Engineer: The target is a DsrE family protein from Sphingosinicellaceae: MPGLLLIVTDTGGERFNAAMELAAATAALGRPVALLLRGPAILDLARKPVADALSTLHELGAHIAACQTAMATHHLAADQLPDGVEPLGMIAFLSGRSDWQTLLI

The starting binder is a nanobody, numbered sequentially along its chain: DVQLVESGGGLVHPGGSLRLSCAASGRDPSKPAMGWFRQAPGKDREFVAAIVKRKGKTYYADSVQGRFTISRDNDKNSVYLQMNSLKPEDTAVYYCAARPPSRRNSGGEQELYWGRGTQVTVSS

Computed backbone of the complex, before any changes:
Amino acid sequence: MPGLLLIVTDTGGERFNAAMELAAATAALGRPVALLLRGPAILDLARKPVADALSTLHELGAHIAACQTAMATHHLAADQLPDGVEPLGMIAFLSGRSDWQTLLI
Amino acid sequence: DVQLVESGGGLVHPGGSLRLSCAASGRDPSKPAMGWFRQAPGKDREFVAAIVKRKGKTYYADSVQGRFTISRDNDKNSVYLQMNSLKPEDTAVYYCAARPPSRRNSGGEQELYWGRGTQVTVSS
């Protein structure tokens, strides 16, 4: 079943808020959802608005990943990730999802 | 790993009410997001309502908004669907669904678990 795939580059502003609402609604409708935070966006994982949004997606069964390259660049270890966030490379994240609807935000 | 048992279906006249219940059990200690889908004869299964634990956030299909209320008893790991102002077009088999939260190192998104369904018939 094709799902919704989100690649998050920026967690600021209304675009991120709208994307999180879309992802949650999509997951609630029963579609698979996968989300990857990349680049500097991984530094926002502990910010309350971001953590709250990701926790909701986690409860809805979405796959949430932090880009391994970004983690290495910013010295973020796997044990520092919030519950439900998995370290993953971009290629592994995209694998098997070529027919998914993809949003870059 | 999650088993779902629905109850509360039946026959009711238009304008009437029913309350569906769904109990979740299994080995998963996390509390899944839970919801209801329905399937009328000859139609695709459609979303009805869902609820998550976090802040009790709820989601409804447009066709049931304002008439149906989903609620959750976290202690019993159960979800309920209060159906008011029932119409003949609400006639369907109602399925409880659950999706456990993703676990760390799970390798992917979680699949939906389904109950066996309960029949709701709204007829004059």

Analyst: Every structure and outcome here is a computed prediction rather than a measurement.

Engineer: How would you describe the impact of the binder changes Val52Phe/Tyr59Leu on binding?

Analyst: Negative, the prediction says, so the starting nanobody remains the working design. In CDR2, Val52 rests against target Leu60, and Tyr59 covers target Ala24 and Ala28. The new design has no reliable placement. Phenylalanine may crowd this hydrophobic patch, or leucine may cover it poorly.

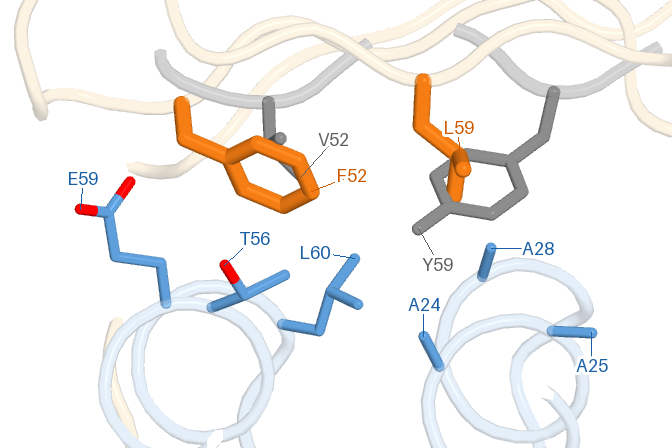
Val52Phe/Tyr59Leu near target Ala24, Ala28 and Leu60, with old side chains gray, new ones orange and target residues blue. The close-ups each come from a single predicted structure, whose polar contacts are dashed; the discussion ignores those that don't recur across predictions.

Engineer: Would Lys53Arg/Arg54Ser likely compromise the binder's hold on the target?

Analyst: Unlikely; the hold is predicted to tighten, and this becomes the working design. Both CDR2 positions keep their backbone hydrogen bonds to target Glu59. Arg54 forms a salt bridge with target Asp52 but lies near the positive target Lys48. Serine gives up both and adds a hydrogen bond to Glu59. That bond and reduced repulsion may outweigh the losses, which include CDR3 contacts with target His58 and Gly61.

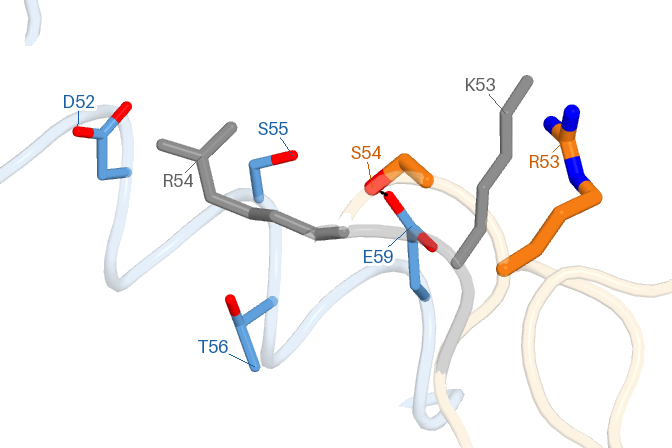
Lys53Arg/Arg54Ser beside target Asp52, Ser55 and Glu59.

Engineer: Could you help me understand how Val52Thr/Gly107Ala affects recognition of the target?

Analyst: Predicted recognition looks essentially the same, so neither change is kept. Threonine, shaped like valine, still meets target Leu60, though no longer Glu59. Position 107 in CDR3 makes little contact either way. Binder Glu109 loses its salt bridge to target Arg97 without evident cost.

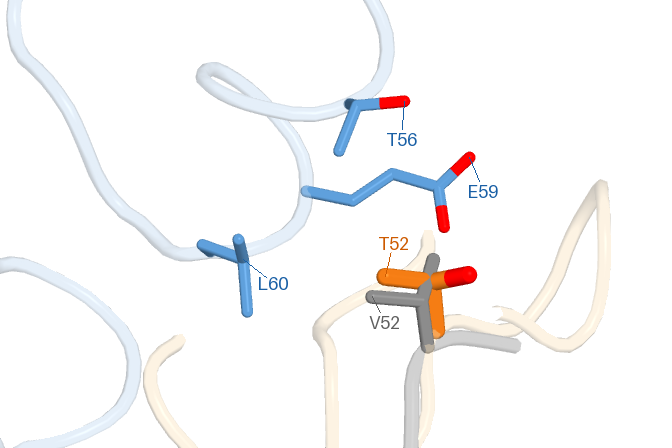
Val52Thr beside target Thr56, Glu59 and Leu60.

Engineer: What impact does Tyr59Arg/Gly108Asp have on binding?

Analyst: A strongly negative one, as modelled. Tyr59 lies across target Ala24, Ala28 and Leu60, while Gly108 in CDR3 only grazes target His63. The design finds no convincing position, plausibly because those nonpolar side chains offer nothing to balance arginine's charge, though the aspartate may contribute.

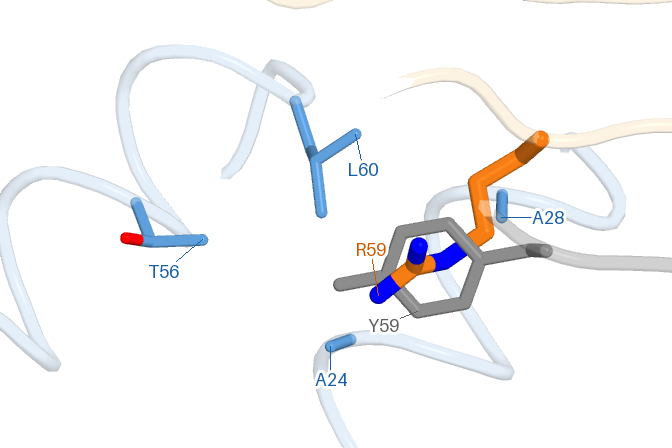
Tyr59Arg near target Ala24, Ala28 and Leu60.

Engineer: Would Pro32Ala/Leu112Phe loosen the hold?

Analyst: Unlikely; the computed hold stays about the same, and the working design stands. Binder position 32, in CDR1, only brushes target Glu59 with either residue. In CDR3, Phe112 sits against target Gly30 as leucine does, suggesting room for a larger hydrophobic group. New contacts from binder Ser102 and Asn105 to target Gly61 and Glu86 bring no clear benefit.

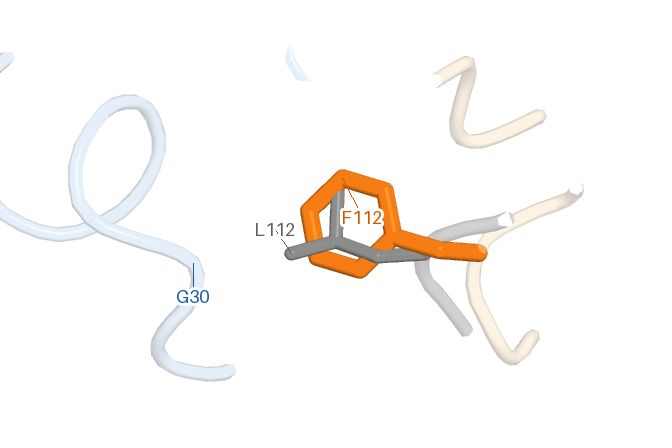
Leu112Phe beside target Gly30.

Engineer: What does Arg99Glu/Gly108Gln do to recognition?

Analyst: Recognition is predicted to suffer badly. Arg99 in CDR3 hydrogen bonds to the backbone of target Gly30 and Leu60, whereas Gly108 is peripheral. The changed binder cannot be placed with confidence. Glutamate cannot donate hydrogen bonds to backbone carbonyls and may repel their oxygens.

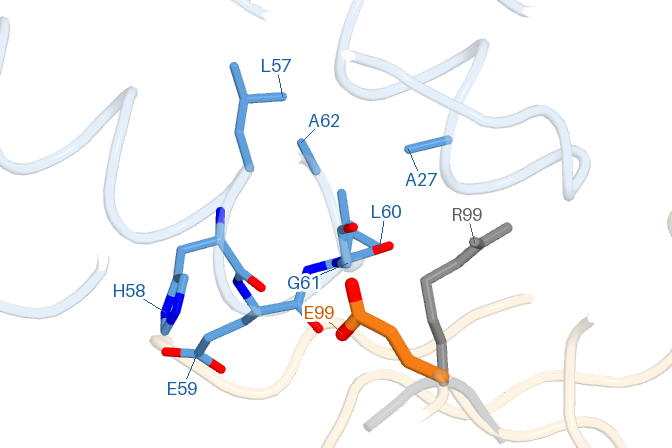
Arg99Glu, laid onto the earlier design's pose, near target Ala27, Leu60 and Gly61.

Engineer: How would you describe the impact of Tyr59Lys/Leu112Asn on binding?

Analyst: Severely negative in the prediction, with no dependable pose. Lysine brings a charge to the position that covers target Ala24, Ala28 and Leu60, and a polar amide replaces the leucine against target Gly30. Losing nonpolar packing at either site could explain it.

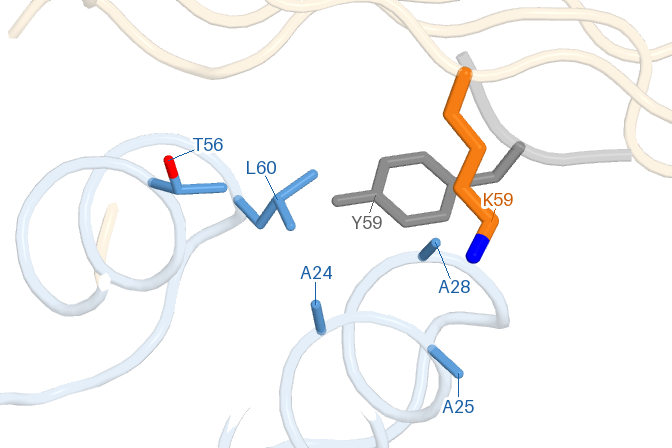
Tyr59Lys near target Ala24, Ala28 and Leu60.

Engineer: Would Tyr59Leu/Ser102Asp compromise the hold?

Analyst: Yes, the predicted hold is weaker. The pair removes the ring covering target Ala24, Ala28 and Leu60, and adds a charge in CDR3 where Ser102 skims target His58 and Gly61 through His63. The new contacts are uncertain. Both designs containing Tyr59Leu fall back, which casts suspicion on it without isolating it. The loss is smaller than in the designs with a charge at 59, perhaps because leucine is at least hydrophobic.

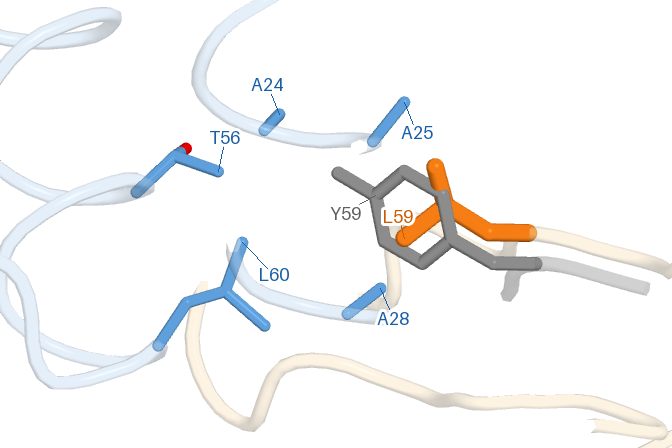
Tyr59Leu near target Ala24, Ala28 and Leu60.

Engineer: Could you explain the effect of Arg99Leu/Ser106Glu on recognition?

Analyst: Modelled recognition suffers greatly, and no trustworthy arrangement emerges. Ser106 in CDR3 scarcely reaches target Glu86, but a glutamate there could repel it. Leucine cannot replace Arg99's hydrogen bonds to the target backbone, so hydrophobicity alone may be insufficient at 99.

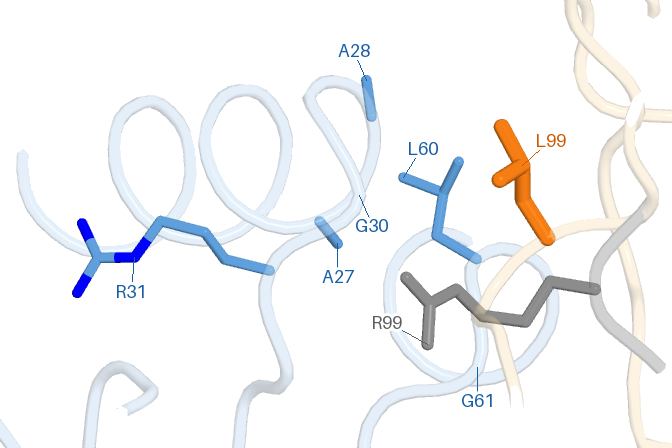
Arg99Leu, laid onto the earlier design's pose, near target Gly30, Leu60 and Gly61.

Engineer: What is the impact of Pro32Tyr/Val52Phe on binding?

Analyst: Strongly negative, by prediction. Binder Pro32 lies at the edge of target Glu59, and Val52 fits against Glu59 and Leu60. With large rings at both positions, the pose is unresolved. They may hold the loops away from this target helix.

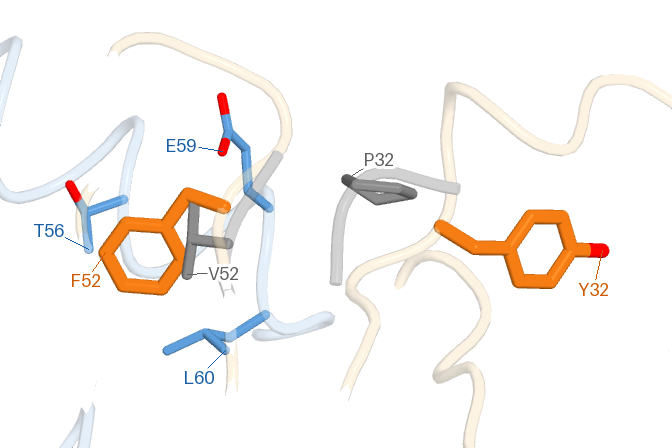
Pro32Tyr/Val52Phe near target Thr56, Glu59 and Leu60.

Engineer: Would Arg99Trp/Pro100Gly likely compromise the hold?

Analyst: Unlikely; the hold is expected to tighten greatly, and both changes join the working design. In place of arginine's bonds to target Gly30 and Leu60, Trp99 hydrogen bonds to the backbone of target Ala27 and presses against Ala28 and Leu60. Indole combines a donor with a broad nonpolar face, which seems to suit this site. Binder Gln110 also gains a bond to the Leu60 backbone. Position 100 hardly meets target Gly61 either way, though glycine's flexibility may help the ring settle, so the credit belongs to the pair.

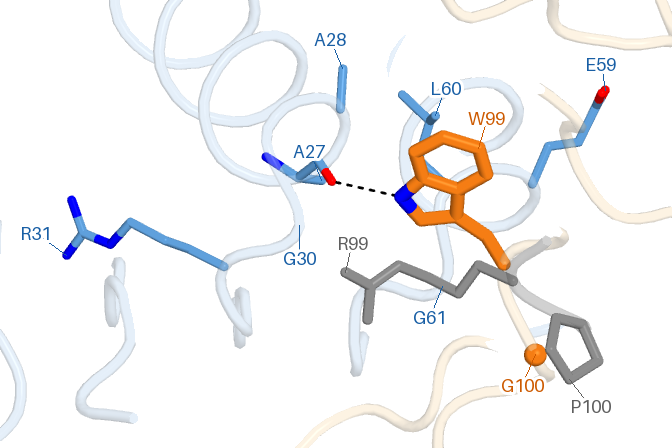
Arg99Trp/Pro100Gly beside target Ala27, Ala28, Leu60 and Gly61.

Engineer: How does Gly56Arg/Gln110Tyr affect recognition?

Analyst: Predicted recognition falls sharply. Position 56 in CDR2 has no lasting contact before or after. In CDR3, Tyr110 keeps glutamine's packing against target Pro32 and Gly61 but loses the bond to Leu60. Binder Arg104 also loses its bonds to the backbone of target Ala92 and Ser95, so a wider disturbance of the loop may be responsible.

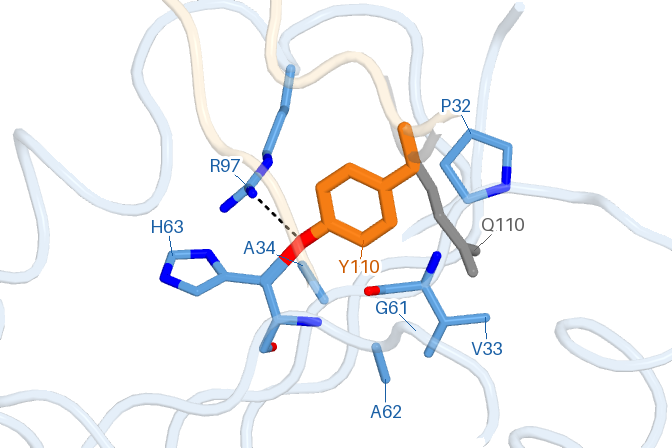
Gln110Tyr near target Pro32, Gly61 and Arg97.

Engineer: How would you describe the impact of Lys55Ile/Arg104Tyr?

Analyst: Very negative for computed binding. Lys55 in CDR2 forms a salt bridge with target Asp52, whereas isoleucine merely grazes target Thr56. Arg104 hydrogen bonds to the backbone of target Ala92, Phe93 and Ser95, at a helix end, while tyrosine lies against target His63, Glu86 and Leu88. The new packing apparently cannot repay the lost polar contacts.

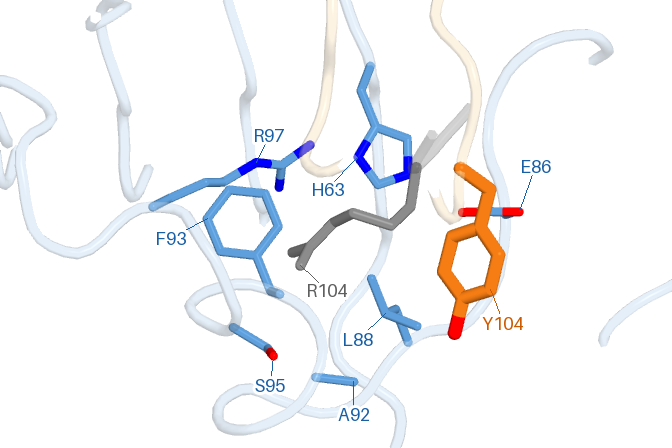
Arg104Tyr with target His63, Glu86, Leu88, Ala92, Phe93 and Ser95.

Engineer: Would Ser102Tyr/Gln110Phe weaken the hold?

Analyst: Unlikely; the predicted hold is about level, and the working design stays. Tyr102 meets target His63 as serine does. Phe110 trades glutamine's bond to target Leu60 for packing along target Gly30, Arg31 and Pro32, while binder Tyr59, Arg104 and Leu112 lose some packing. Gains and losses may cancel, and the Gln110 bond appears dispensable here.

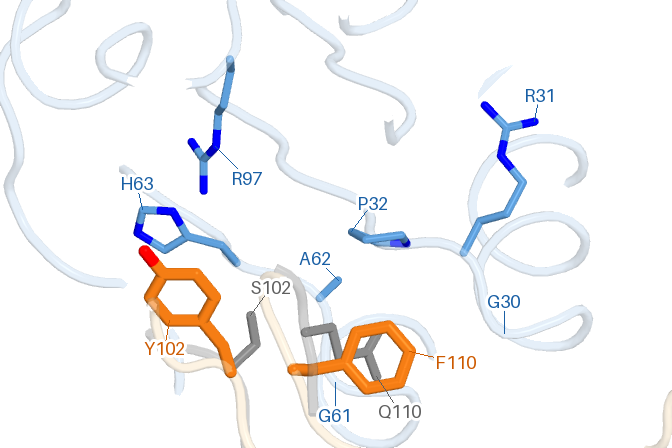
Ser102Tyr/Gln110Phe beside target Gly30, Arg31, Pro32 and His63.

Engineer: Can you help me understand what Lys31Ile/Arg104Asp does to recognition?

Analyst: Recognition is expected to suffer heavily, and the binder has no well-defined position. Lys31 in CDR1 only skirts target Glu59, making Arg104Asp the likelier cause. Aspartate is short and cannot donate arginine's hydrogen bonds to the target backbone, even though its charge might seem to suit nearby target Arg97.

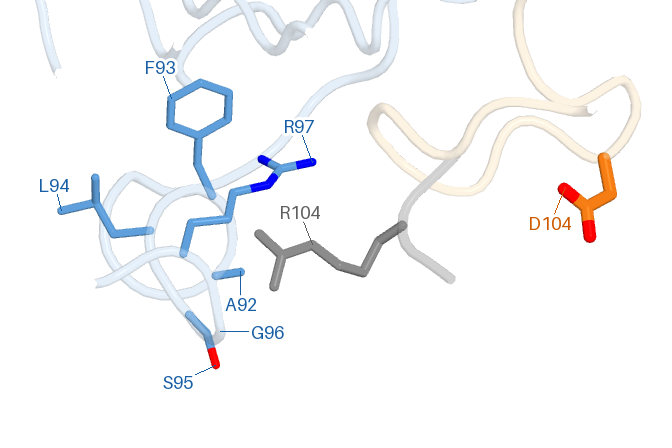
Arg104Asp, laid onto the earlier design's pose, near target Ala92, Phe93, Ser95 and Arg97.

Engineer: What impact would Arg53Gly/Ser54Leu have on binding?

Analyst: A large negative one is predicted. Both original residues hydrogen bond to target Glu59, and the replacement pair yields no credible pose. Leucine lacks serine's hydroxyl, and glycine may loosen the backbone that presents the other bonds.

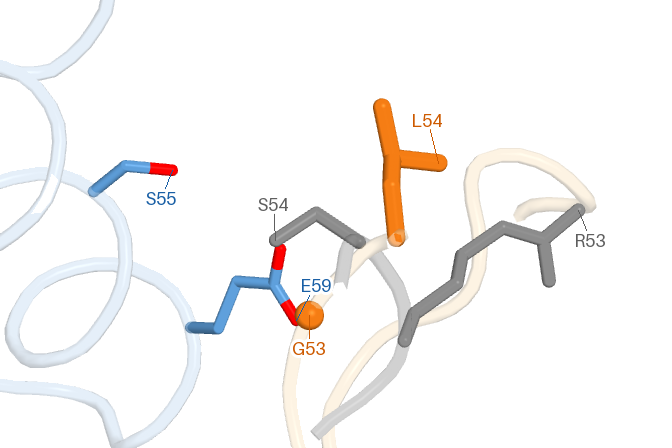
Arg53Gly/Ser54Leu near target Ser55 and Glu59.

Engineer: Is Ser54Asn/Gln110Glu likely to compromise the hold?

Analyst: Yes, the modelled hold is far weaker. Asn54 keeps the backbone bond to target Glu59 and reaches the backbone of target Asp52, but loses serine's side-chain bond. Glu110 gives up steady contact with target Pro32, Leu60 and Gly61, and binder Leu112 leaves target Gly30. A carboxylate may prefer water to that surface.

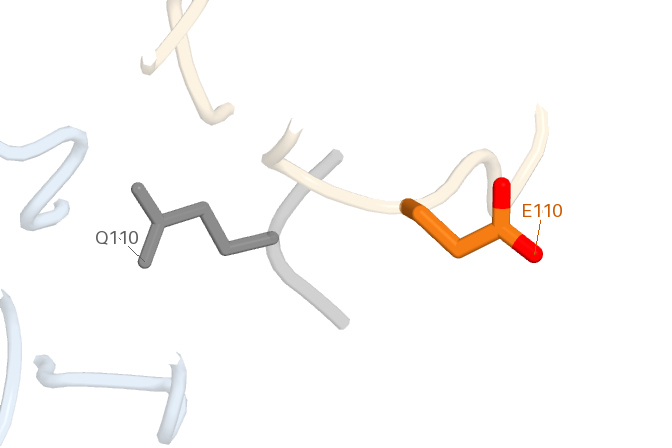
Gln110Glu, with the old binder laid onto the new pose and no target residue close enough to draw.

Engineer: How well does the binder recognise the target with Tyr59Val/Leu112Ser?

Analyst: Far less well, as predicted, and the pose shifts. Val59 meets target Met20 instead of Ala24, Ala28 and Leu60. Ser112 exchanges leucine's packing at target Gly30 for a bond to the Ala28 backbone. Framework Phe37 and Phe47 change partners, and binder Ala33 loses its backbone bond to target Glu59. The larger side chains may be keeping the surfaces aligned.

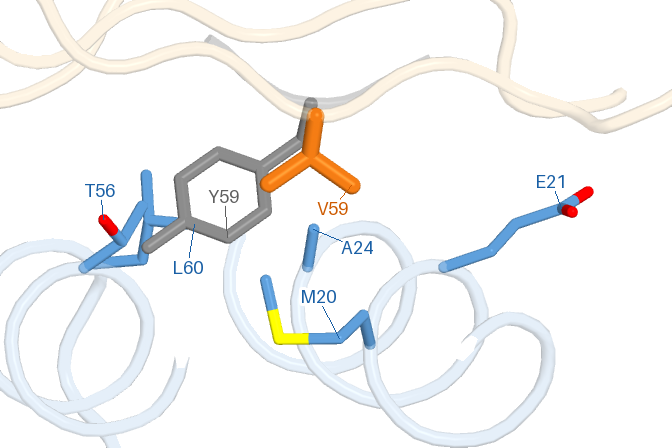
Tyr59Val, with the old binder laid onto the new pose, near target Met20, Ala24 and Leu60.

Engineer: How would you describe the impact of Val52Ile/Ser102Ile?

Analyst: Strongly negative for predicted binding. Ile52 retains valine's contacts with target Glu59 and Leu60. Position 102 moves from target His63 to target Pro32 and Gly61, and binder Glu109 loses its contact with that proline. These modest differences do not explain so large a drop.

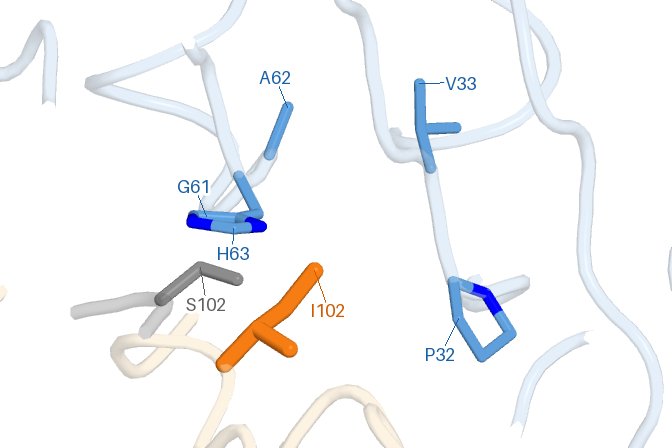
Ser102Ile near target Pro32, Gly61 and His63.

Engineer: Which design is best overall?

Analyst: The one carrying Lys53Arg/Arg54Ser/Arg99Trp/Pro100Gly. It is predicted to bind far better than the start, with moderate confidence in its interface. Its sequence is: DVQLVESGGGLVHPGGSLRLSCAASGRDPSKPAMGWFRQAPGKDREFVAAIVRSKGKTYYADSVQGRFTISRDNDKNSVYLQMNSLKPEDTAVYYCAAWGPSRRNSGGEQELYWGRGTQVTVSS

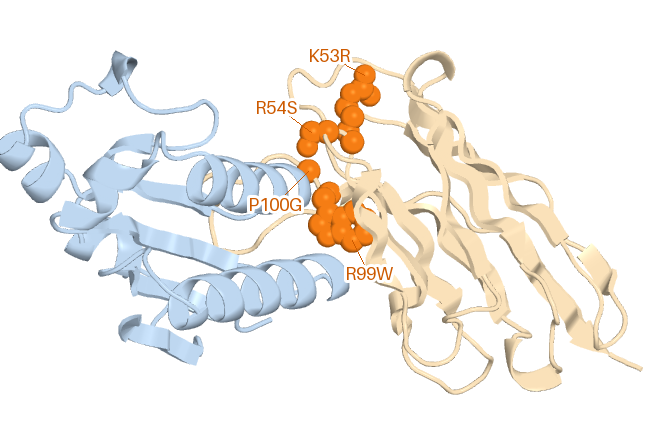
The whole final complex, with the target pale blue, the binder pale orange and side chains that differ from the start as orange spheres.

Engineer: What does this target want from a binder?

Analyst: The predictions favor hydrophobic cover over target Ala24, Ala28, Leu29 and Leu60, supplied by binder Phe37, Phe47, Val52, Tyr59 and Trp99. They suggest a compact side chain at 52, tyrosine at 59, and a large hydrogen-bond donor at 99, best as tryptophan with Gly100. Around that core, they favor Arg53 and Ser54 bonding to target Glu59, Lys55 pairing with target Asp52, and Arg104 reaching the target backbone around Ala92. Glutamine or phenylalanine serves at binder position 110, and leucine or phenylalanine at 112.

They disfavor extra bulk at 52, smaller or charged residues at 59, leucine at 99, acids at 99, 104 or 110, and small polar residues at 112. Because the changes come in pairs, each preference for a single position remains an inference.